Researcher: A loop proline stands out at this site on a PIN domain-containing protein from Pseudomonadota. The target sequence is: MQNYPNIKLLLDTHVFLWLMNGENELSIKAKEILEQSLIDGSVAISAISLWEISMLHARERILLNQPCLTWIKRSLEAPGITLYPLTPEVTVESTSLPGGFHGDPADRIIVATARVLGIPLITRDQKILDYGKDNYLHCIKA

The starting 65-residue minibinder is: MSEAEKKLFEKILKKAEEIAKEKGKSKVTKKDAAEASLELYKKSGSPGWGDTAIVYKEVVKELEQ

Backbone model:
């Protein structure tokens, strides 16, 4: 059962990090789309992205300006951001993606989330962008 | 709140009031505060959206009093 009718844009993990930390990494086009969706309250982040952030932090691949749990909780309170859960539909979709997508489990879950919701994904991951070129999902190059 | 957060609070509130006035509204809403927060974030990118959200929540509390 769908409880999130307003979601219109999904962020890949690195895009969420860039947004939250104030990093100027987004292309002009991606930034404009993201900013409008934030105003509309229609941006989502996958629950698996939170796990990825925690793993990156634990492996010292990213620095956070607060303890990881505090950082995550505060980030989810940002205007326009909705946490989208790992639903049964996303779970099954992630293991049956068409076209032979070879991303890691987190990438598969993020791609599956965008596909199940029928919404674009902002990403800079080239494997996901290539999958989008084959029309398996709508990607916006970050 | 820190002094930087108090400054951001005042900027968000003032900008939210300007936005509401431009829309012809008699009351400032939390949507106006969210738009104000985004506009200020767009101009500087600092603090990041996560830290801005903390101050935004304080502005919303003020508006709802």
């Amino acid at each position: 059962m769908q409880n999130y009718p307003n979601i219109k844009l999904l962020l890949d993990t690195h895009v969420f990090l860039w947004l939250m930390n104030g990093e100027n990494e987004l292309s002009i086009k991606a930034k404009e789309i993201l900013e409008q969706s934030l105003i509309d309250g229609s941006v989502a982040i996958s629950a698996i992205s939170l796990w990825e952030i925690s793993m990156l932090h634990a492996r010292e691949r990213i620095l956070l300006n607060q303890p990881c749990l505090t950082w995550i909780k505060r980030s989810l309170e940002a205007p326009g951001i909705t946490l989208y859960p790992l639903t049964p539909e996303v779970t099954v979709e992630s293991t049956s993606l068409p076209g032979g997508f070879h991303g890691d489990p987190a990438d598969r879950i993020i791609v599956a989330t965008a596909r199940v919701l029928g919404i674009p994904l902002i990403t800079r991951d080239q494997k996901i962008l290539d999958y989008g070129k084959d029309n398996y999902l709508h990607c916006i190059k970050a | 709140m820190s002094e930087a957060e108090k400054k951001l609070f005042e900027k968000i509130l003032k900008k939210a009031e300007e936005i509401a006035k431009e829309k012809g509204k008699s009351k400032v809403t939390k949507k106006d505060a969210a738009e104000a927060s985004l506009e200020l974030y767009k101009k500087s990118g600092s603090p990041g959206w996560g830290d801005t959200a903390i101050v935004y929540k304080e502005v919303v509390k003020e508006l709802e009093q």

How do they meet?

Modeller: Every structure and binding effect here is computed rather than measured. That proline, target P79, touches binder A34 in helix 2 and W49 and Y56 in helix 3. Binder W49 and G50 hydrogen-bond to the backbone around target L19 and M20. Each mutant is compared with the working design, the best so far.

Researcher: Is binding preserved, improved or reduced by A to H at position 34, S to N at 46 and W to Y at 49?

Modeller: Reduced, in the prediction. Binder A34 and W49 originally share target P79, while S46 has no steady partner. The mutant has no reliable pose, so no single swap can be blamed.

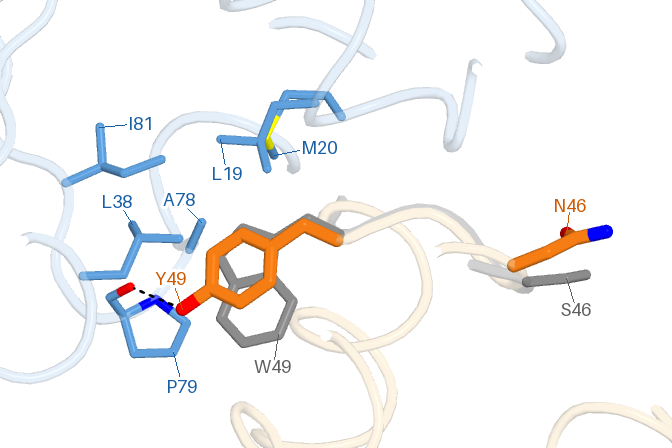
W to Y at 49 and S to N at 46, with target L19, M20 and P79; old side chains are gray, new ones orange and target residues blue. Dashes in these pictures mark polar contacts in a single prediction; the text goes by what most predictions agree on, which may be fewer bonds.

Researcher: Should I prioritize Y to F at position 41, A to I at 53 and Y to F at 56?

Modeller: No, predicted binding falls. Phenylalanine lacks the hydroxyl for binder Y41's hydrogen bond to target L19, and isoleucine adds bulk against target A78. Either might matter, but the pose is uncertain.

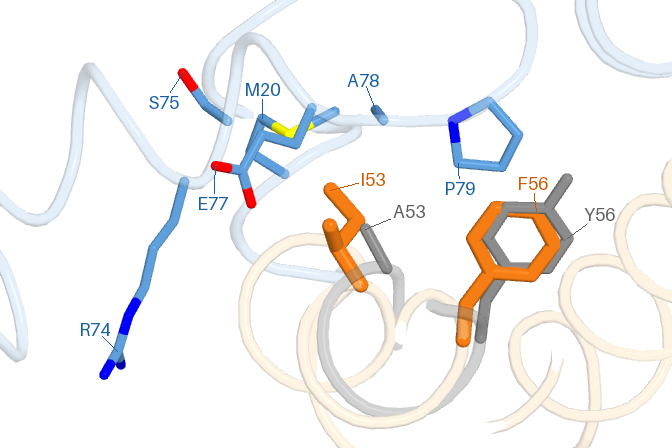
A to I at 53 and Y to F at 56, with target A78 and P79.

Researcher: Would G to F at position 50 keep, gain or lose binding?

Modeller: It is expected to keep it. The backbone bond to target M20 survives, and the ring adds packing against target M20, Q66, W71, R74 and S75. Binder D51 loses its bond to target N65, perhaps offsetting that. The working design stays.

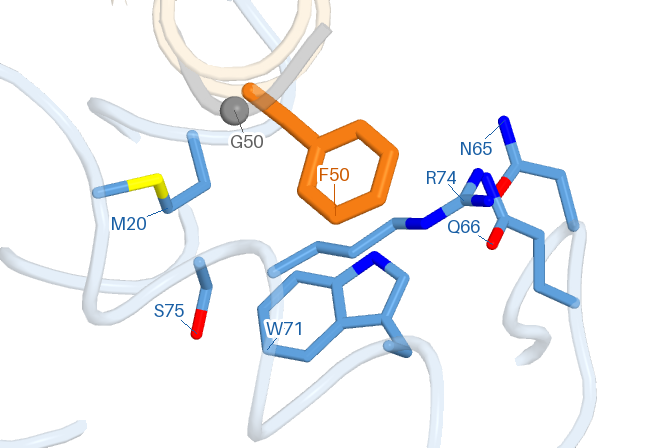
G to F at 50, with target M20, W71 and R74.

Researcher: What does L to M at position 38 do to binding?

Modeller: Predicted binding is preserved. Methionine keeps leucine's hydrophobic contacts with target L38 and I39 and reaches target E35, but binder Y41 and W49 each lose a hydrogen bond to the target backbone. The swap is not kept.

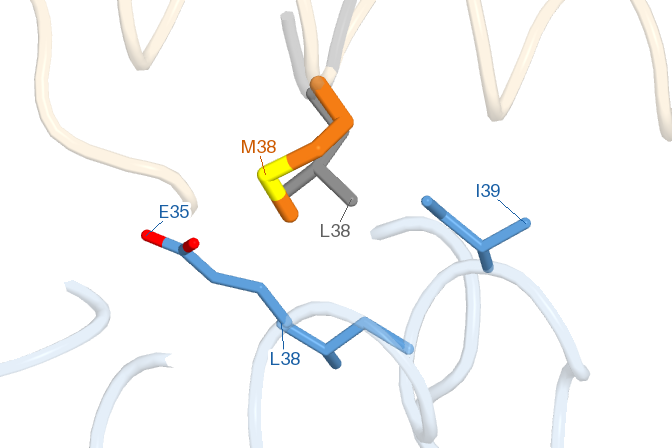
L to M at 38, with target E35, L38 and I39.

Researcher: Is L to Q at position 38, G to F at 48 and W to F at 49 worth prioritizing?

Modeller: No, predicted binding falls sharply, with no dependable pose. Glutamine puts a polar group against greasy target L38 and I39, a ring replaces a flexible loop glycine, and position 49 loses its hydrogen-bonding side chain. Their separate costs are unknown.

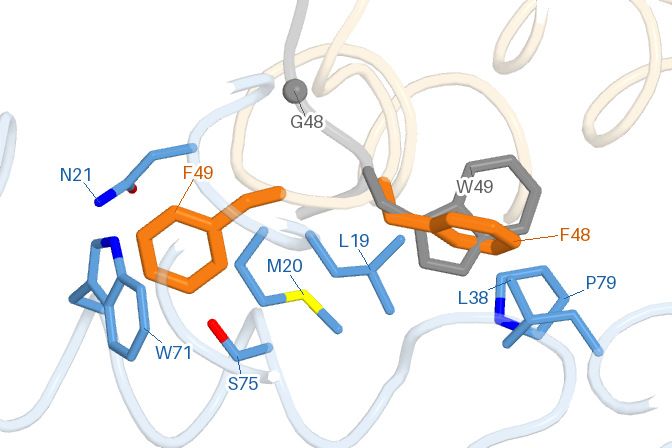
W to F at 49 and G to F at 48, laid onto the earlier pose, with target L19, M20 and N21.

Researcher: What should I expect from E to D at position 35, K to R at 42 and D to Y at 51?

Modeller: A predicted loss of binding. Originally, binder E35 grazes target I39, K42 lies against target E35, and D51 bonds to target N65. The mutant's placement is unresolved, so contacts cannot explain the loss.

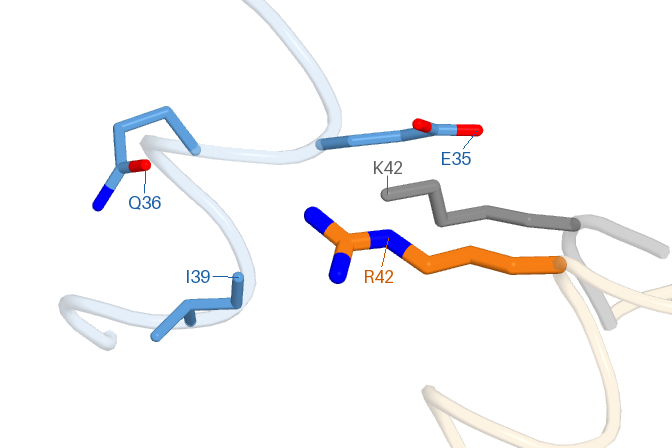
K to R at 42, with target E35, Q36 and I39.

Researcher: Is binding preserved, improved or reduced by A to M at position 53?

Modeller: Reduced, by prediction. Alanine's methyl group sits against target A78, and with methionine no convincing pose emerges. I infer that helix 3 lies too close there for a long side chain.

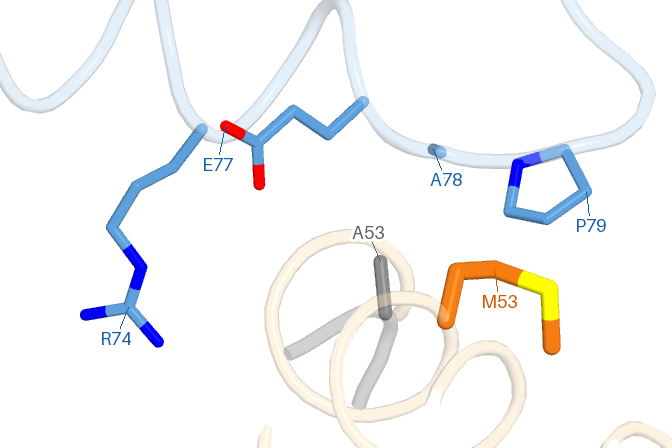
A to M at 53, with target R74, A78 and P79.

Researcher: Should I prioritize Y to R at position 41?

Modeller: No, computed binding drops. Tyrosine both rests on target L19 and bonds to its backbone. Charged, flexible arginine may suit that hydrophobic spot poorly, though the pose is too uncertain to tell.

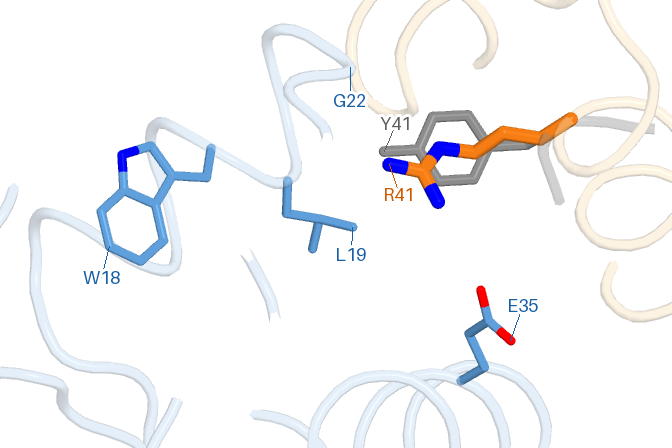
Y to R at 41, with target W18, L19 and E35.

Researcher: Would E to Y at position 35, D to E at 51 and A to I at 53 keep, gain or lose binding?

Modeller: Likely lose it, with no trustworthy pose. Lengthening binder D51 could disturb its bond to target N65, and isoleucine could crowd target A78, but neither is isolated.

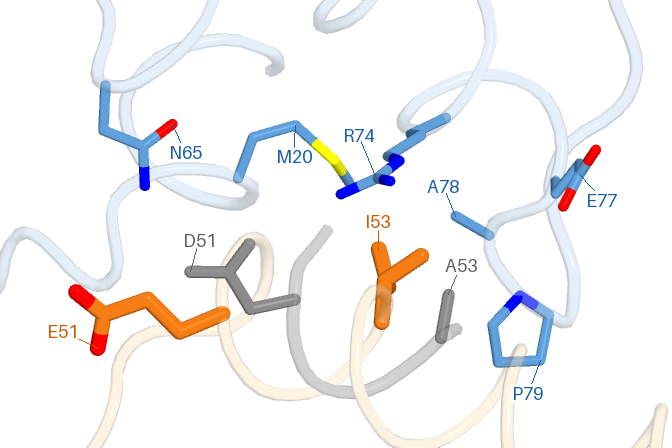
A to I at 53 and D to E at 51, with target N65 and A78.

Researcher: How does binding respond to G to S at position 48 and W to Y at 49?

Modeller: It is preserved in the model. Serine settles against target N21, which glycine only brushes. Tyrosine keeps tryptophan's packing and bond to target P79, and adds target L38. However, position 49's backbone bonds disappear, as do binder Y41's contact with target L19 and D51's bond. The working design is unchanged.

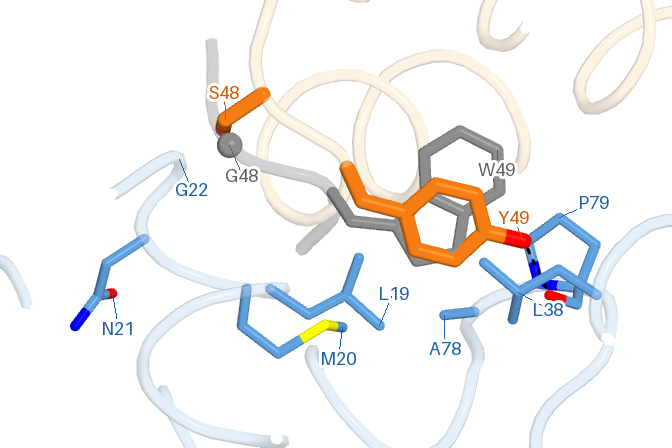
W to Y at 49 and G to S at 48, with target L19, N21 and P79.

Researcher: Does A to Y at position 53 deserve priority?

Modeller: No, predicted binding falls. Alanine's fit against target A78 gives way to an uncertain pose. Like methionine, the ring is probably too large.

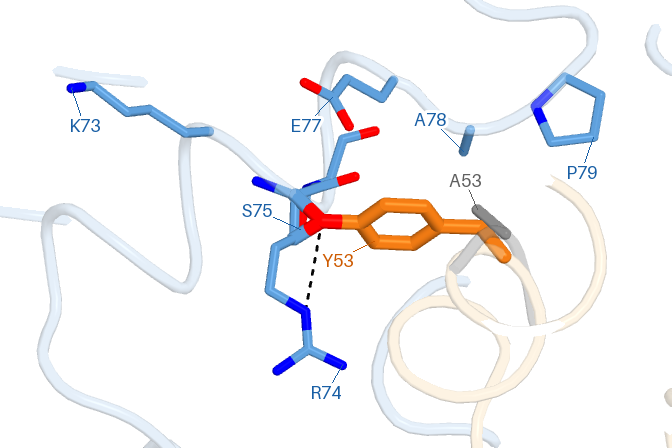
A to Y at 53, with target R74, E77 and A78.

Researcher: What is expected of A to Y at position 34, W to F at 49 and A to Y at 53?

Modeller: Likely a loss of binding, without a settled pose. All three original residues touch target A78 or P79. Tyrosine at 53 is unfavorable alone, so this says little about the other swaps.

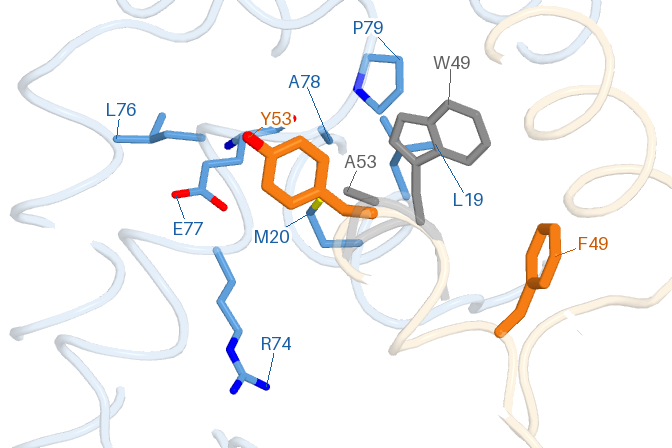
W to F at 49 and A to Y at 53, laid onto the earlier pose, with target M20, A78 and P79.

Researcher: Is binding preserved, improved or reduced by L to M at position 38, A to L at 53 and Y to W at 56?

Modeller: The prediction is reduced binding and an unreliable pose. Methionine at 38 is neutral alone, so I suspect the added bulk facing target A78 and P79.

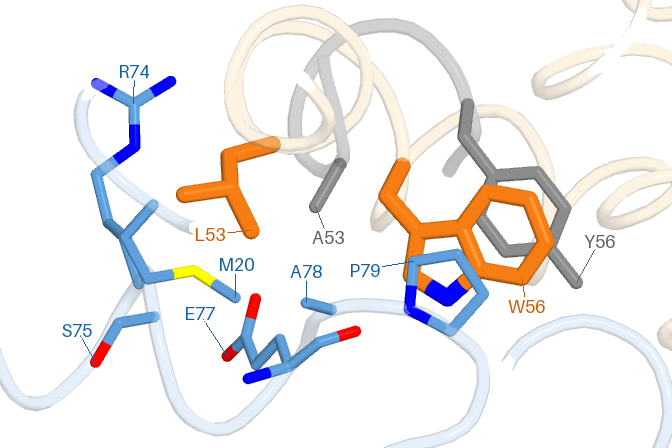
A to L at 53 and Y to W at 56, with target A78 and P79.

Researcher: Should I prioritize G to S at position 48, W to Y at 49 and G to F at 50?

Modeller: Yes, predicted binding rises, and this becomes the working design. Serine meets target N21, tyrosine spans target L19, M20, L38, A78 and P79, and phenylalanine covers the patch around target W71 that glycine leaves bare. Binder Y41 and D51 lose their hydrogen bonds. The pair at 48 and 49 and the swap at 50 are neutral separately, so the gain seems to need them combined.

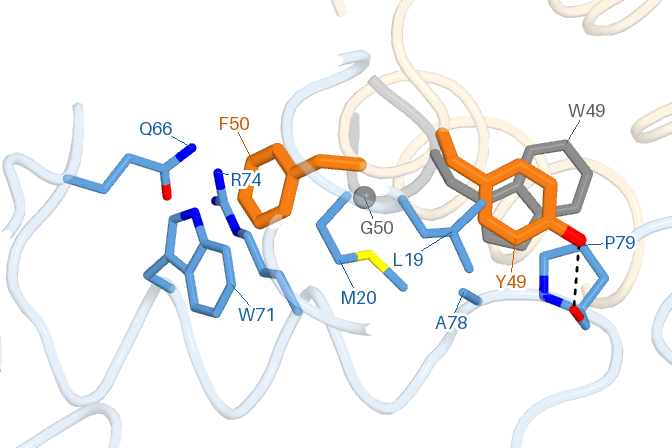
W to Y at 49 and G to F at 50, with target M20, W71 and P79.

Researcher: Would S to T at position 37 and F to L at 50 keep, gain or lose binding?

Modeller: They are expected to gain, and both carry forward. Threonine's extra methyl turns a glancing touch on target P79 into packing. Leucine gives up target Q66 but holds the rest of phenylalanine's patch, and binder Y49 gains a backbone bond to target L19. The credit cannot be divided.

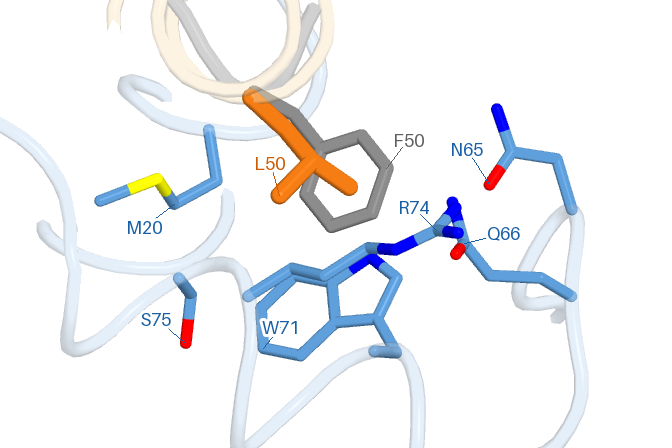
F to L at 50, with target M20, W71, R74 and S75.

Researcher: What happens to binding with Y to Q at position 41?

Modeller: It is predicted to weaken. Glutamine loses the ring's contact with target L19, and binder S48 and Y49 lose bonds to the target backbone. A new salt bridge from binder K31 to target D40 does not compensate. As with arginine, the missing ring may be the cause.

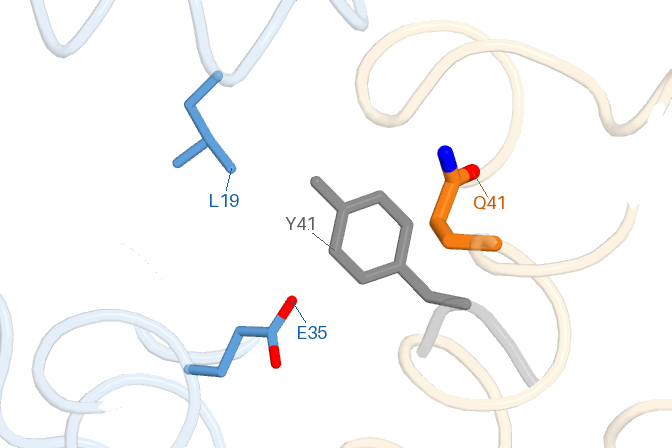
Y to Q at 41, with target L19 and E35.

Researcher: Should I prioritize A to H at position 34?

Modeller: Yes, computed binding rises, and it joins the working design. Alanine by now hardly reaches target P79. Histidine lies against it and hydrogen-bonds to the backbone of target L38, apparently outweighing binder Y49's lost bond to target L19. The first mutant also carries this swap, so its surroundings seem to matter.

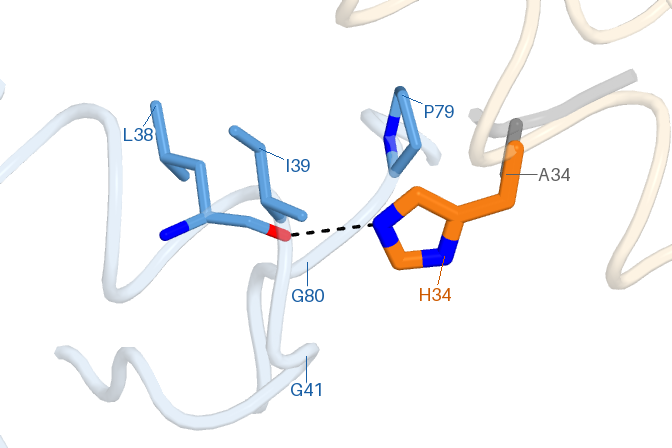
A to H at 34, with target L38 and P79.

Researcher: Would S to H at position 46 keep, gain or lose binding?

Modeller: It is predicted to gain, and is kept. Serine has no stable contact, whereas histidine reaches from the loop to pack against target K31 and E35 and hydrogen-bond to the latter. Binder K42 also meets target E35, and Y49 regains backbone bonds to target L19 and M20.

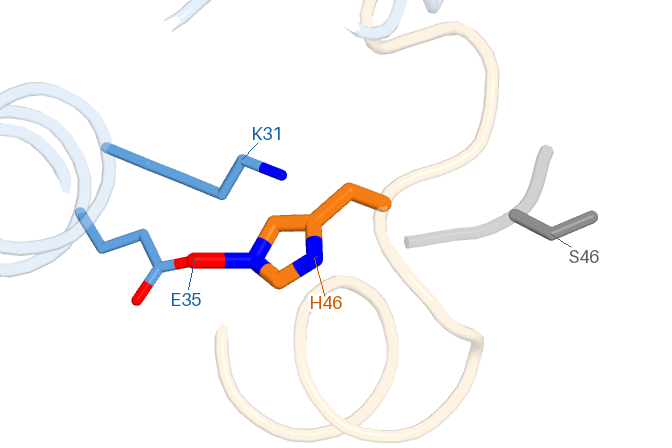
S to H at 46, with the old binder laid onto the new pose, beside target K31 and E35.

Researcher: Which design is best overall?

Modeller: That last mutant, carrying H34, T37, H46, S48, Y49 and L50. Its predicted binding is far better than the start's, and its modelled interface is confident. Its sequence is: MSEAEKKLFEKILKKAEEIAKEKGKSKVTKKDAHEATLELYKKSGHPSYLDTAIVYKEVVKELEQ

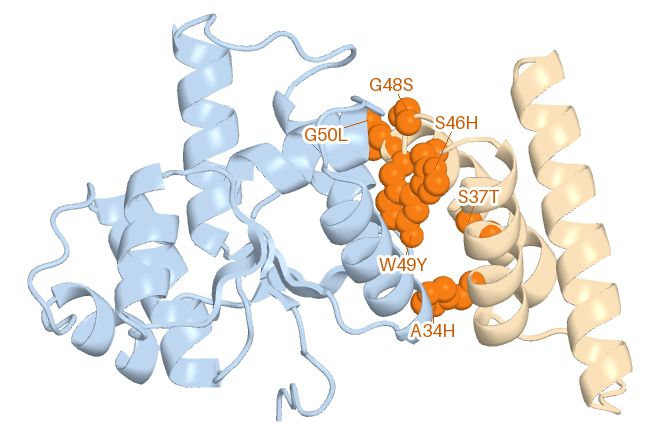
The final complex, target pale blue and binder pale orange, with side chains that differ from the start as orange spheres.

Researcher: What does this target want from a binder?

Modeller: The predictions favor an aromatic side chain able to hydrogen-bond at binder position 49, lying between target L19, M20 and P79. Beside it they favor a hydrophobic residue at 50 reaching target W71, and serine at 48 bonding to the backbone of target M20. Histidines at 34 and 46 add both packing and hydrogen bonds, near target P79 and E35 respectively. Position 38 suits leucine or methionine against target L38 and I39, while binder I54, Y56 and K57 rest on target R74, P79 and E77.

They favor keeping alanine at 53, since every mutant enlarging it fares worse, and tyrosine at 41, where arginine and glutamine each lower predicted binding.